# Mutating a minibinder against a Rothia DUF6457 protein

The target is the DUF6457 domain-containing protein from Rothia.

Target sequence: MTEKSPHDLELARQFLAQLADRLNLDPALIGQTMPHLLSMTKHVAHGVVRPAAPLAAFLVGYAAGQAPGQDADEQVEGVRAALEQVEILIDEYKERADG

Starting binder sequence: SSEFSEEMKKFLEAFAKSFAKTNGGNPSEFFKSMADELDDEYSGILKLLAELADELDKKNGNIGKNALAYLFTALSFLEAFFGDDDFEELLKKS

Every structure and binding outcome here is computed, and none has been measured.

## L71A+D84N

L71A+D84N underperforms the starting design in silico. Binder L71 in helix 4 rests against target L19, L25 and I30, which alanine only grazes. Loop residue 84 also leaves target K42. The loss of hydrophobic bulk and of a negative charge could each contribute, and the start remains the incumbent.

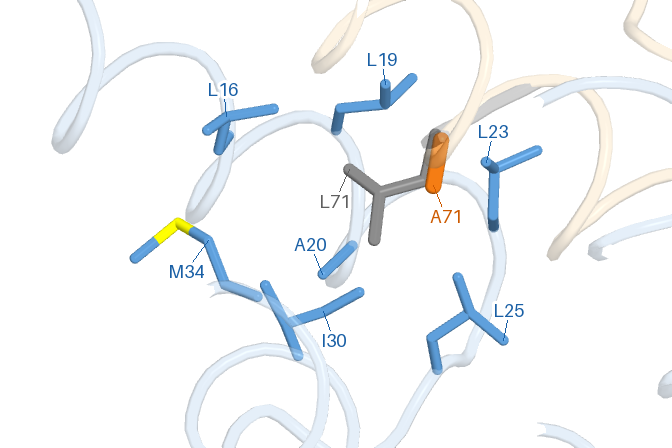
L71A near target L19, L25 and I30, with the old side chain gray, the new one orange and target residues blue. Here and below, any dashes link polar atoms that lie close in one sampled model; only those that persist from model to model count as bonds in the text.

## L52I+L90S

Predicted binding is weaker with L52I+L90S. In helix 3, isoleucine keeps the contact with target F58 but loses L59. In helix 5, the small, polar serine nearly lets go of target L9 and R13. Both mutations thin the packing, which probably explains the drop.

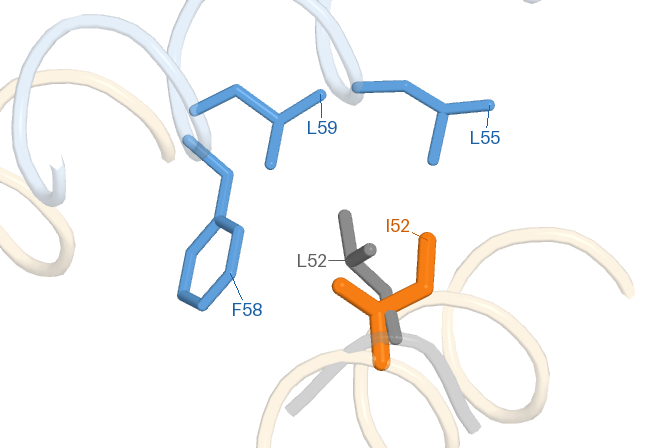
L52I beside target L55, F58 and L59.

## L68F+L71N

L68F+L71N is inferior by the score. In helix 4, F68 retains leucine's contacts with target L25, L29, G61 and A64 and adds G65 and Q75. N71, however, holds only target L25, giving up L19 and I30. A polar amide among these hydrophobic residues is the likelier problem.

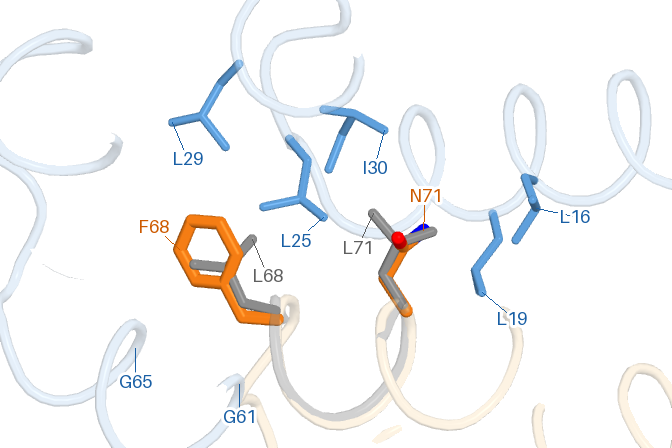
L68F and L71N among target L19, L25, L29, I30 and G61.

## T73F+S76W

The model finds T73F+S76W less likely to bind. Tryptophan extends position 76 from target P54 to T41 and A53, but F73 loses threonine's faint contacts, and binder F77 comes off target P54. This stretch of helix 4 may lack room for both new rings.

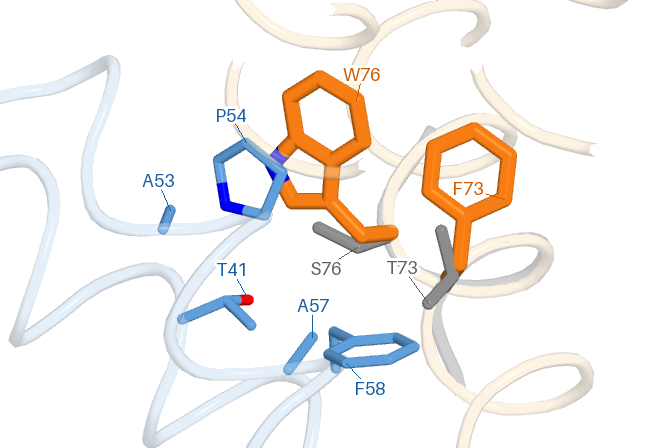
S76W and T73F near target T41, A53, P54 and F58.

## L68E+F77Y

Predicted affinity is much lower for L68E+F77Y. Y77 meets target P54 just as phenylalanine does, whereas E68 keeps target L25 and G61 but loses L29 and A64. The cost of burying a carboxylate in a nonpolar pocket is a plausible cause.

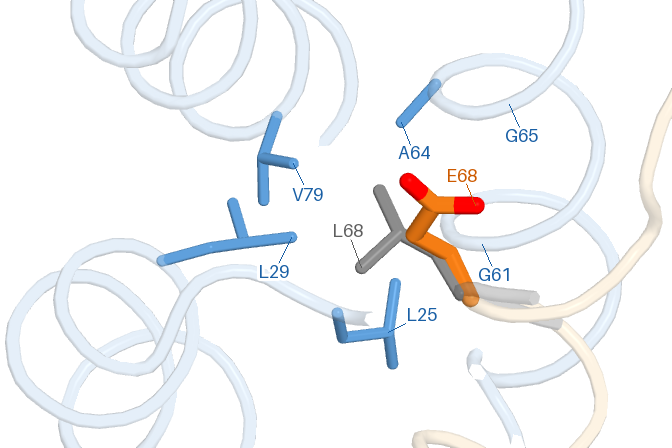
L68E beside target L25, L29, G61 and A64.

## S1N+E79N

S1N+E79N is level with the incumbent by the score and is not adopted. The binder's first residue only brushes the target in either form. In helix 4, N79 stays against target L38 but loses glutamate's hydrogen bond to T41, suggesting that this bond is dispensable.

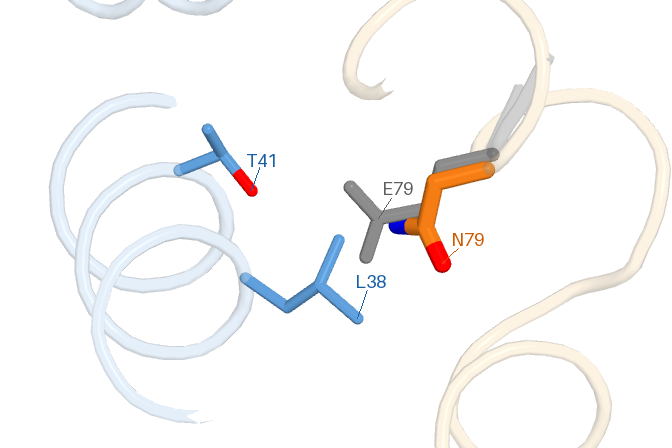
E79N next to target L38 and T41.

## L56F+A69G

L56F+A69G has weaker predicted binding. In helix 3, F56 exchanges target F58 for L59 while keeping Y62. Glycine strips away the methyl group that A69 sets against target F58, G61 and Y62, and may loosen helix 4. Binder L52 also leaves target F58, and N60 loses its hydrogen bond to target Y62.

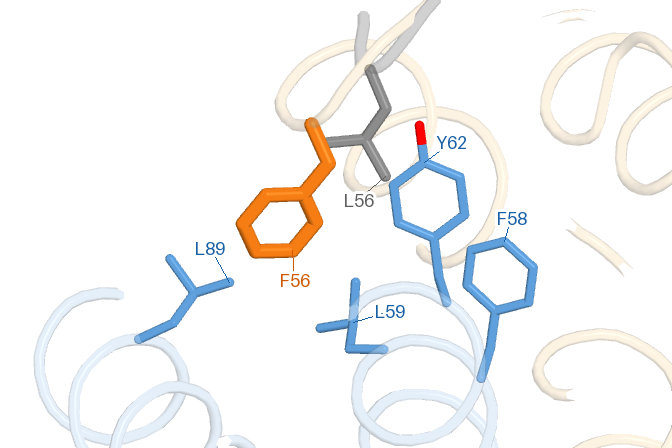
L56F near target F58, L59 and Y62.

## L52F+F87R

In silico, L52F+F87R underperforms. F52 trades target F58 for L55 while retaining L59. In helix 5, R87 still reaches target L38 but brings a positive charge close to K42. Repulsion and poorer coverage of target F58 are both possible reasons.

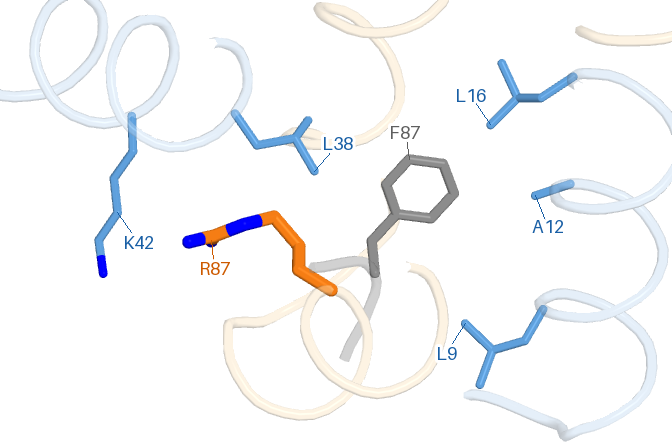
F87R near target L38 and K42.

## Y70E+D84E

Y70E+D84E is far less likely to bind, by the model, which cannot place it reliably on the target. In the incumbent, Y70 skims target L19 and L23, and D84 touches K42. A new charge beside those leucines seems more disruptive than a longer acid in the loop, but there are no dependable contacts to check this against.

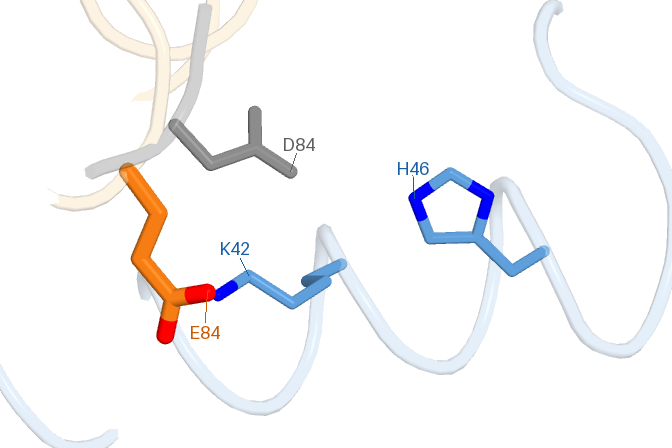
D84E laid onto the incumbent's pose, near target K42 and H46.

## A67I+F82L

With A67I+F82L, predicted affinity falls sharply. At opposite ends of helix 4, I67 preserves alanine's contacts with target L23 and L25, while L82 abandons most of the surface that F82 covers across target K4, D8, L9 and A12. Binder F4 and M8 also lose contacts nearby, so the ring may anchor this end of the interface.

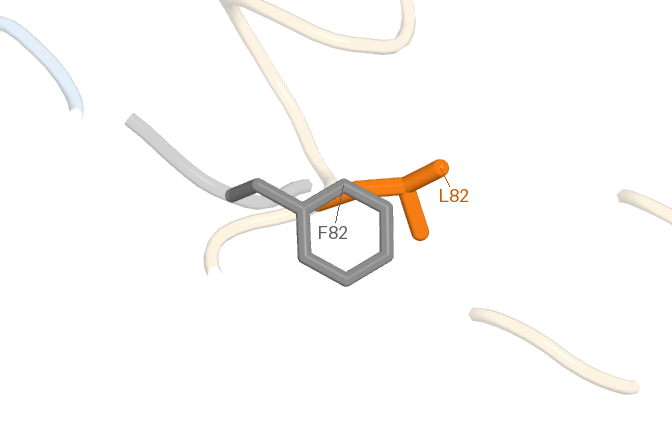
F82L with the old binder laid onto the new pose, and no target residue close enough to draw.

## N60H+L71Y

N60H+L71Y outperforms the starting design in silico and becomes the incumbent. Y71 keeps leucine's contacts with target L19, L25 and I30 and reaches L16 and A20 as well. In helix 3, H60 lies against target Y62 where asparagine makes a hydrogen bond. Fuller occupation of the hydrophobic pocket at 71 is a plausible source of the gain, though histidine may share the credit.

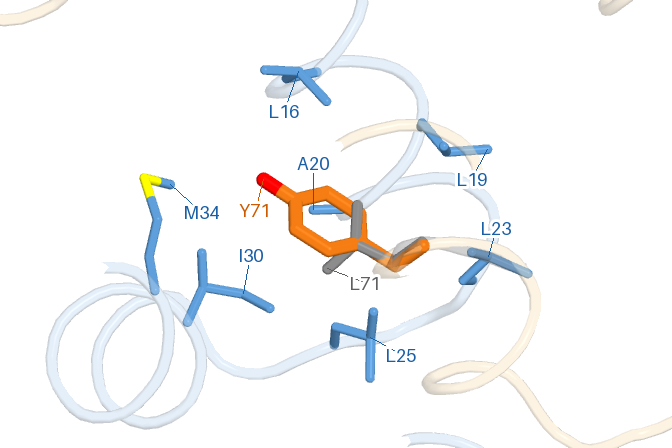
L71Y among target L16, L19, A20, L25 and I30.

## L12A+L78F

L12A+L78F is inferior to the new incumbent by the score. A12 in binder helix 1 still touches target F15, and F78 in helix 4 adds target A12 and F15 to leucine's contact with L16. Binder L75 loses target L16 and K9 loses target L11, but the contacts do not clearly explain the result.

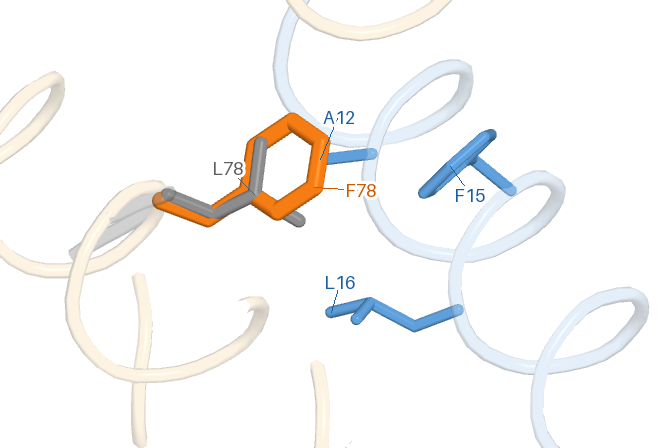
L78F against target A12, F15 and L16.

## Y71V+S76A

Predicted binding weakens with Y71V+S76A. Of tyrosine's partners, the short valine retains only target L25, probably leaving the pocket underfilled. A76 settles against target T41, which serine only skims, while binder E79 loses its hydrogen bond to that threonine.

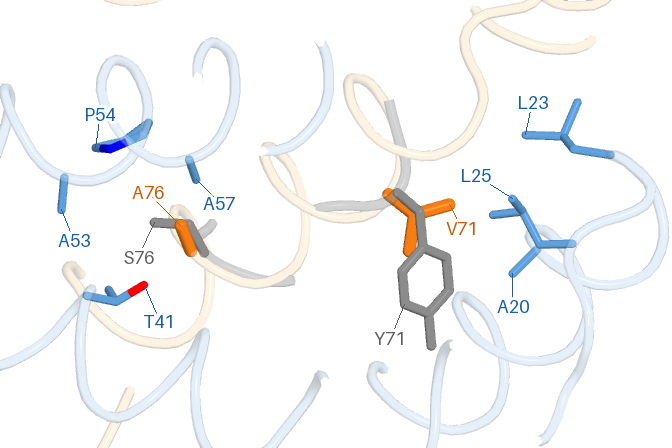
Y71V and S76A near target A20, L25, T41 and P54.

## L12V+A67Y

L12V+A67Y leaves predicted affinity essentially unchanged, and the incumbent stays. V12 maintains the contact with target F15. Y67 keeps target L23 but not L25, while binder M8, N66 and L78 gain contacts. Both positions appear to allow some variation in size.

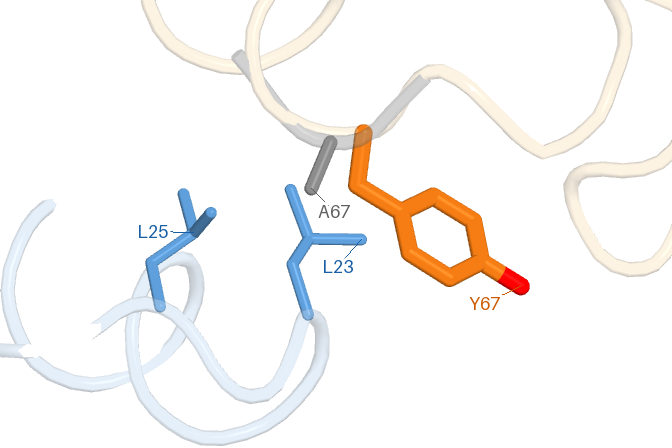
A67Y beside target L23 and L25.

## A69V+Y71K

By the model, A69V+Y71K is much less likely to bind, and no trustworthy complex emerges. A69 in the incumbent fits closely against target F58, G61 and Y62, where branched valine could crowd the backbone. Lysine would also put a charge into tyrosine's hydrophobic pocket. Either might unseat helix 4.

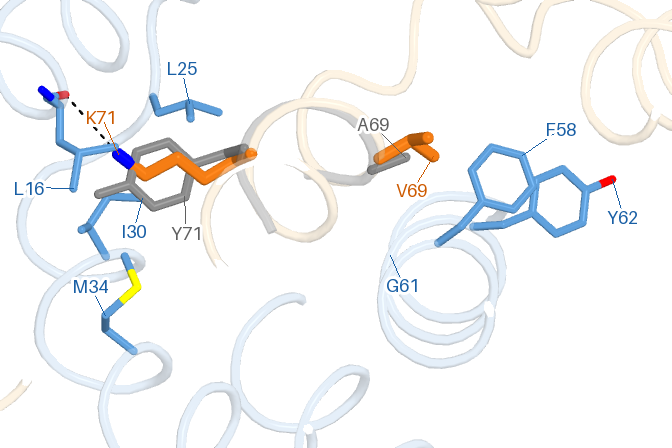
Y71K and A69V near target L16, L25, I30, F58, G61 and Y62.

## F4K+I63P

F4K+I63P is superior by the score and takes over as the incumbent. Position 4 in helix 1 gives up target D8, and loop position 63 gives up target Y62, with neither new residue making a lasting contact. A backbone-related hydrogen bond with target Y62 appears at binder L56, while the one from N66 disappears. Proline may stiffen the loop and lysine may suit an exposed site, but the contacts do not account for the gain.

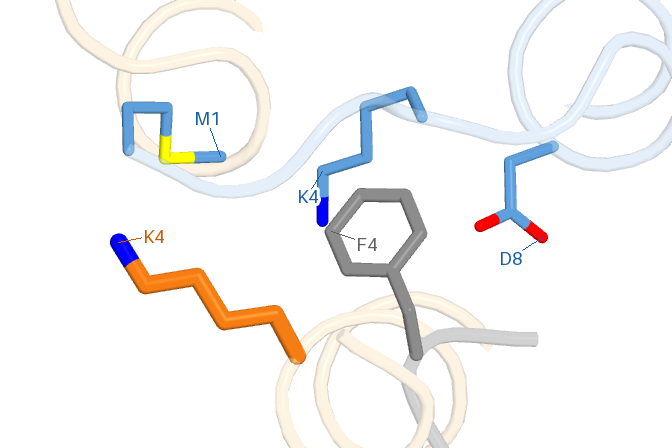
F4K near target M1, K4 and D8.

## F19S+A53E

F19S+A53E has far weaker predicted binding. Serine in helix 1 loses the contacts F19 makes with target R22 and L23. In helix 3, E53 meets target Y62 instead of F58, and binder H60 comes away from that tyrosine. Removing a ring and adding a charge beside an aromatic patch probably disturb both sites.

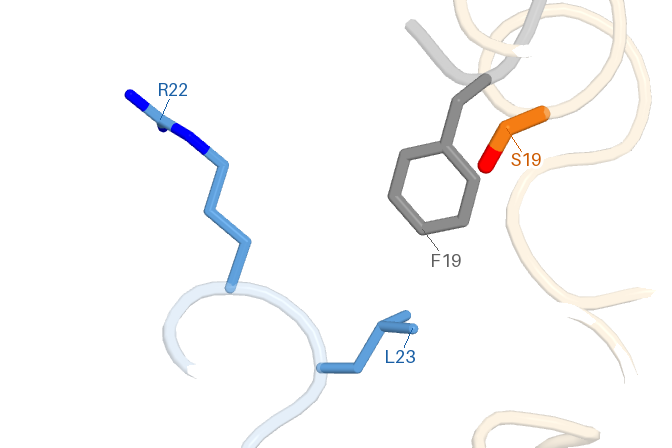
F19S near target R22 and L23.

## A69L+Y71L

The A69L+Y71L mutant underperforms in silico. L69 keeps target F58 and Y62 but loses G61, suggesting that the larger side chain fits less snugly. L71 holds target L25 and I30 and gains M34, but surrenders L16, L19 and A20.

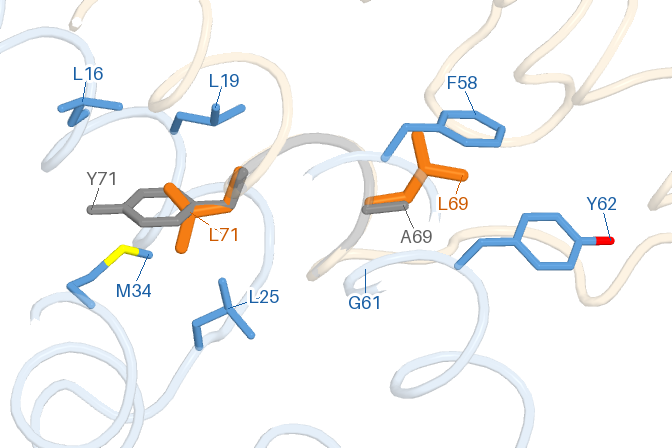
Y71L and A69L among target L16, L19, L25, M34, F58, G61 and Y62.

## F19L+Y71L

Predicted affinity is lower with F19L+Y71L. Leucine at binder position 19 loses target R22 and L23 and only grazes target L19. L71 again gains target M34 while losing L16 and A20. Leucine seems to cover less of either site than an aromatic ring does, though the two effects cannot be separated.

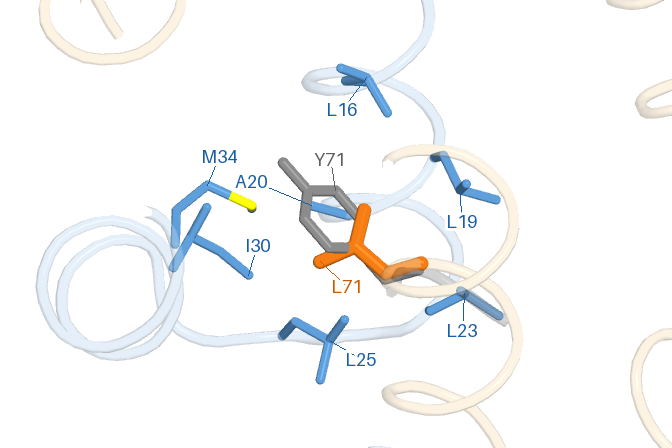
Y71L among target L16, L19, A20, L25, I30 and M34.

## The final design

The best design carries F4K+N60H+I63P+L71Y. Its predicted binding is far stronger than that of the start, and its interface is modelled with confidence.

Final sequence: SSEKSEEMKKFLEAFAKSFAKTNGGNPSEFFKSMADELDDEYSGILKLLAELADELDKKHGNPGKNALAYYFTALSFLEAFFGDDDFEELLKKS

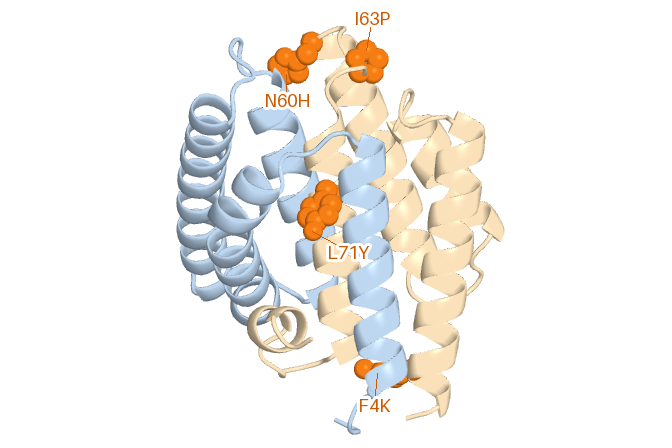
The final complex, with the target pale blue, the binder pale orange and side chains that differ from the start as orange spheres.

## What the target wants

The predictions favor a largely hydrophobic interface centered on binder helix 4, although paired mutations make each individual preference an inference. Position 71 does best with tyrosine, which spans target L16, L19, A20, L25 and I30. Position 68 appears to need a nonpolar side chain against target L25 and L29, and position 69 an alanine against target G61. Binder F72 and L75, never mutated, contact target L37 and its neighbors, while F82 covers target L9 and A12.

On the flanks, the model favors phenylalanine at 19 against target R22 and L23, and leucines at 52 and 56 against target F58, with H60 beside target Y62. Positions 1, 12, 67 and 79 tolerate some change, and the contacts at 4 and 63 appear expendable.

The predictions argue against charges at 53, 68, 70 and 71, a positive charge near target K42, and smaller replacements for the rings at 19, 71 and 82. Extra bulk is no guarantee either: mutants with new rings at 52, 56, 68, 73, 76 or 78 are all inferior by the score.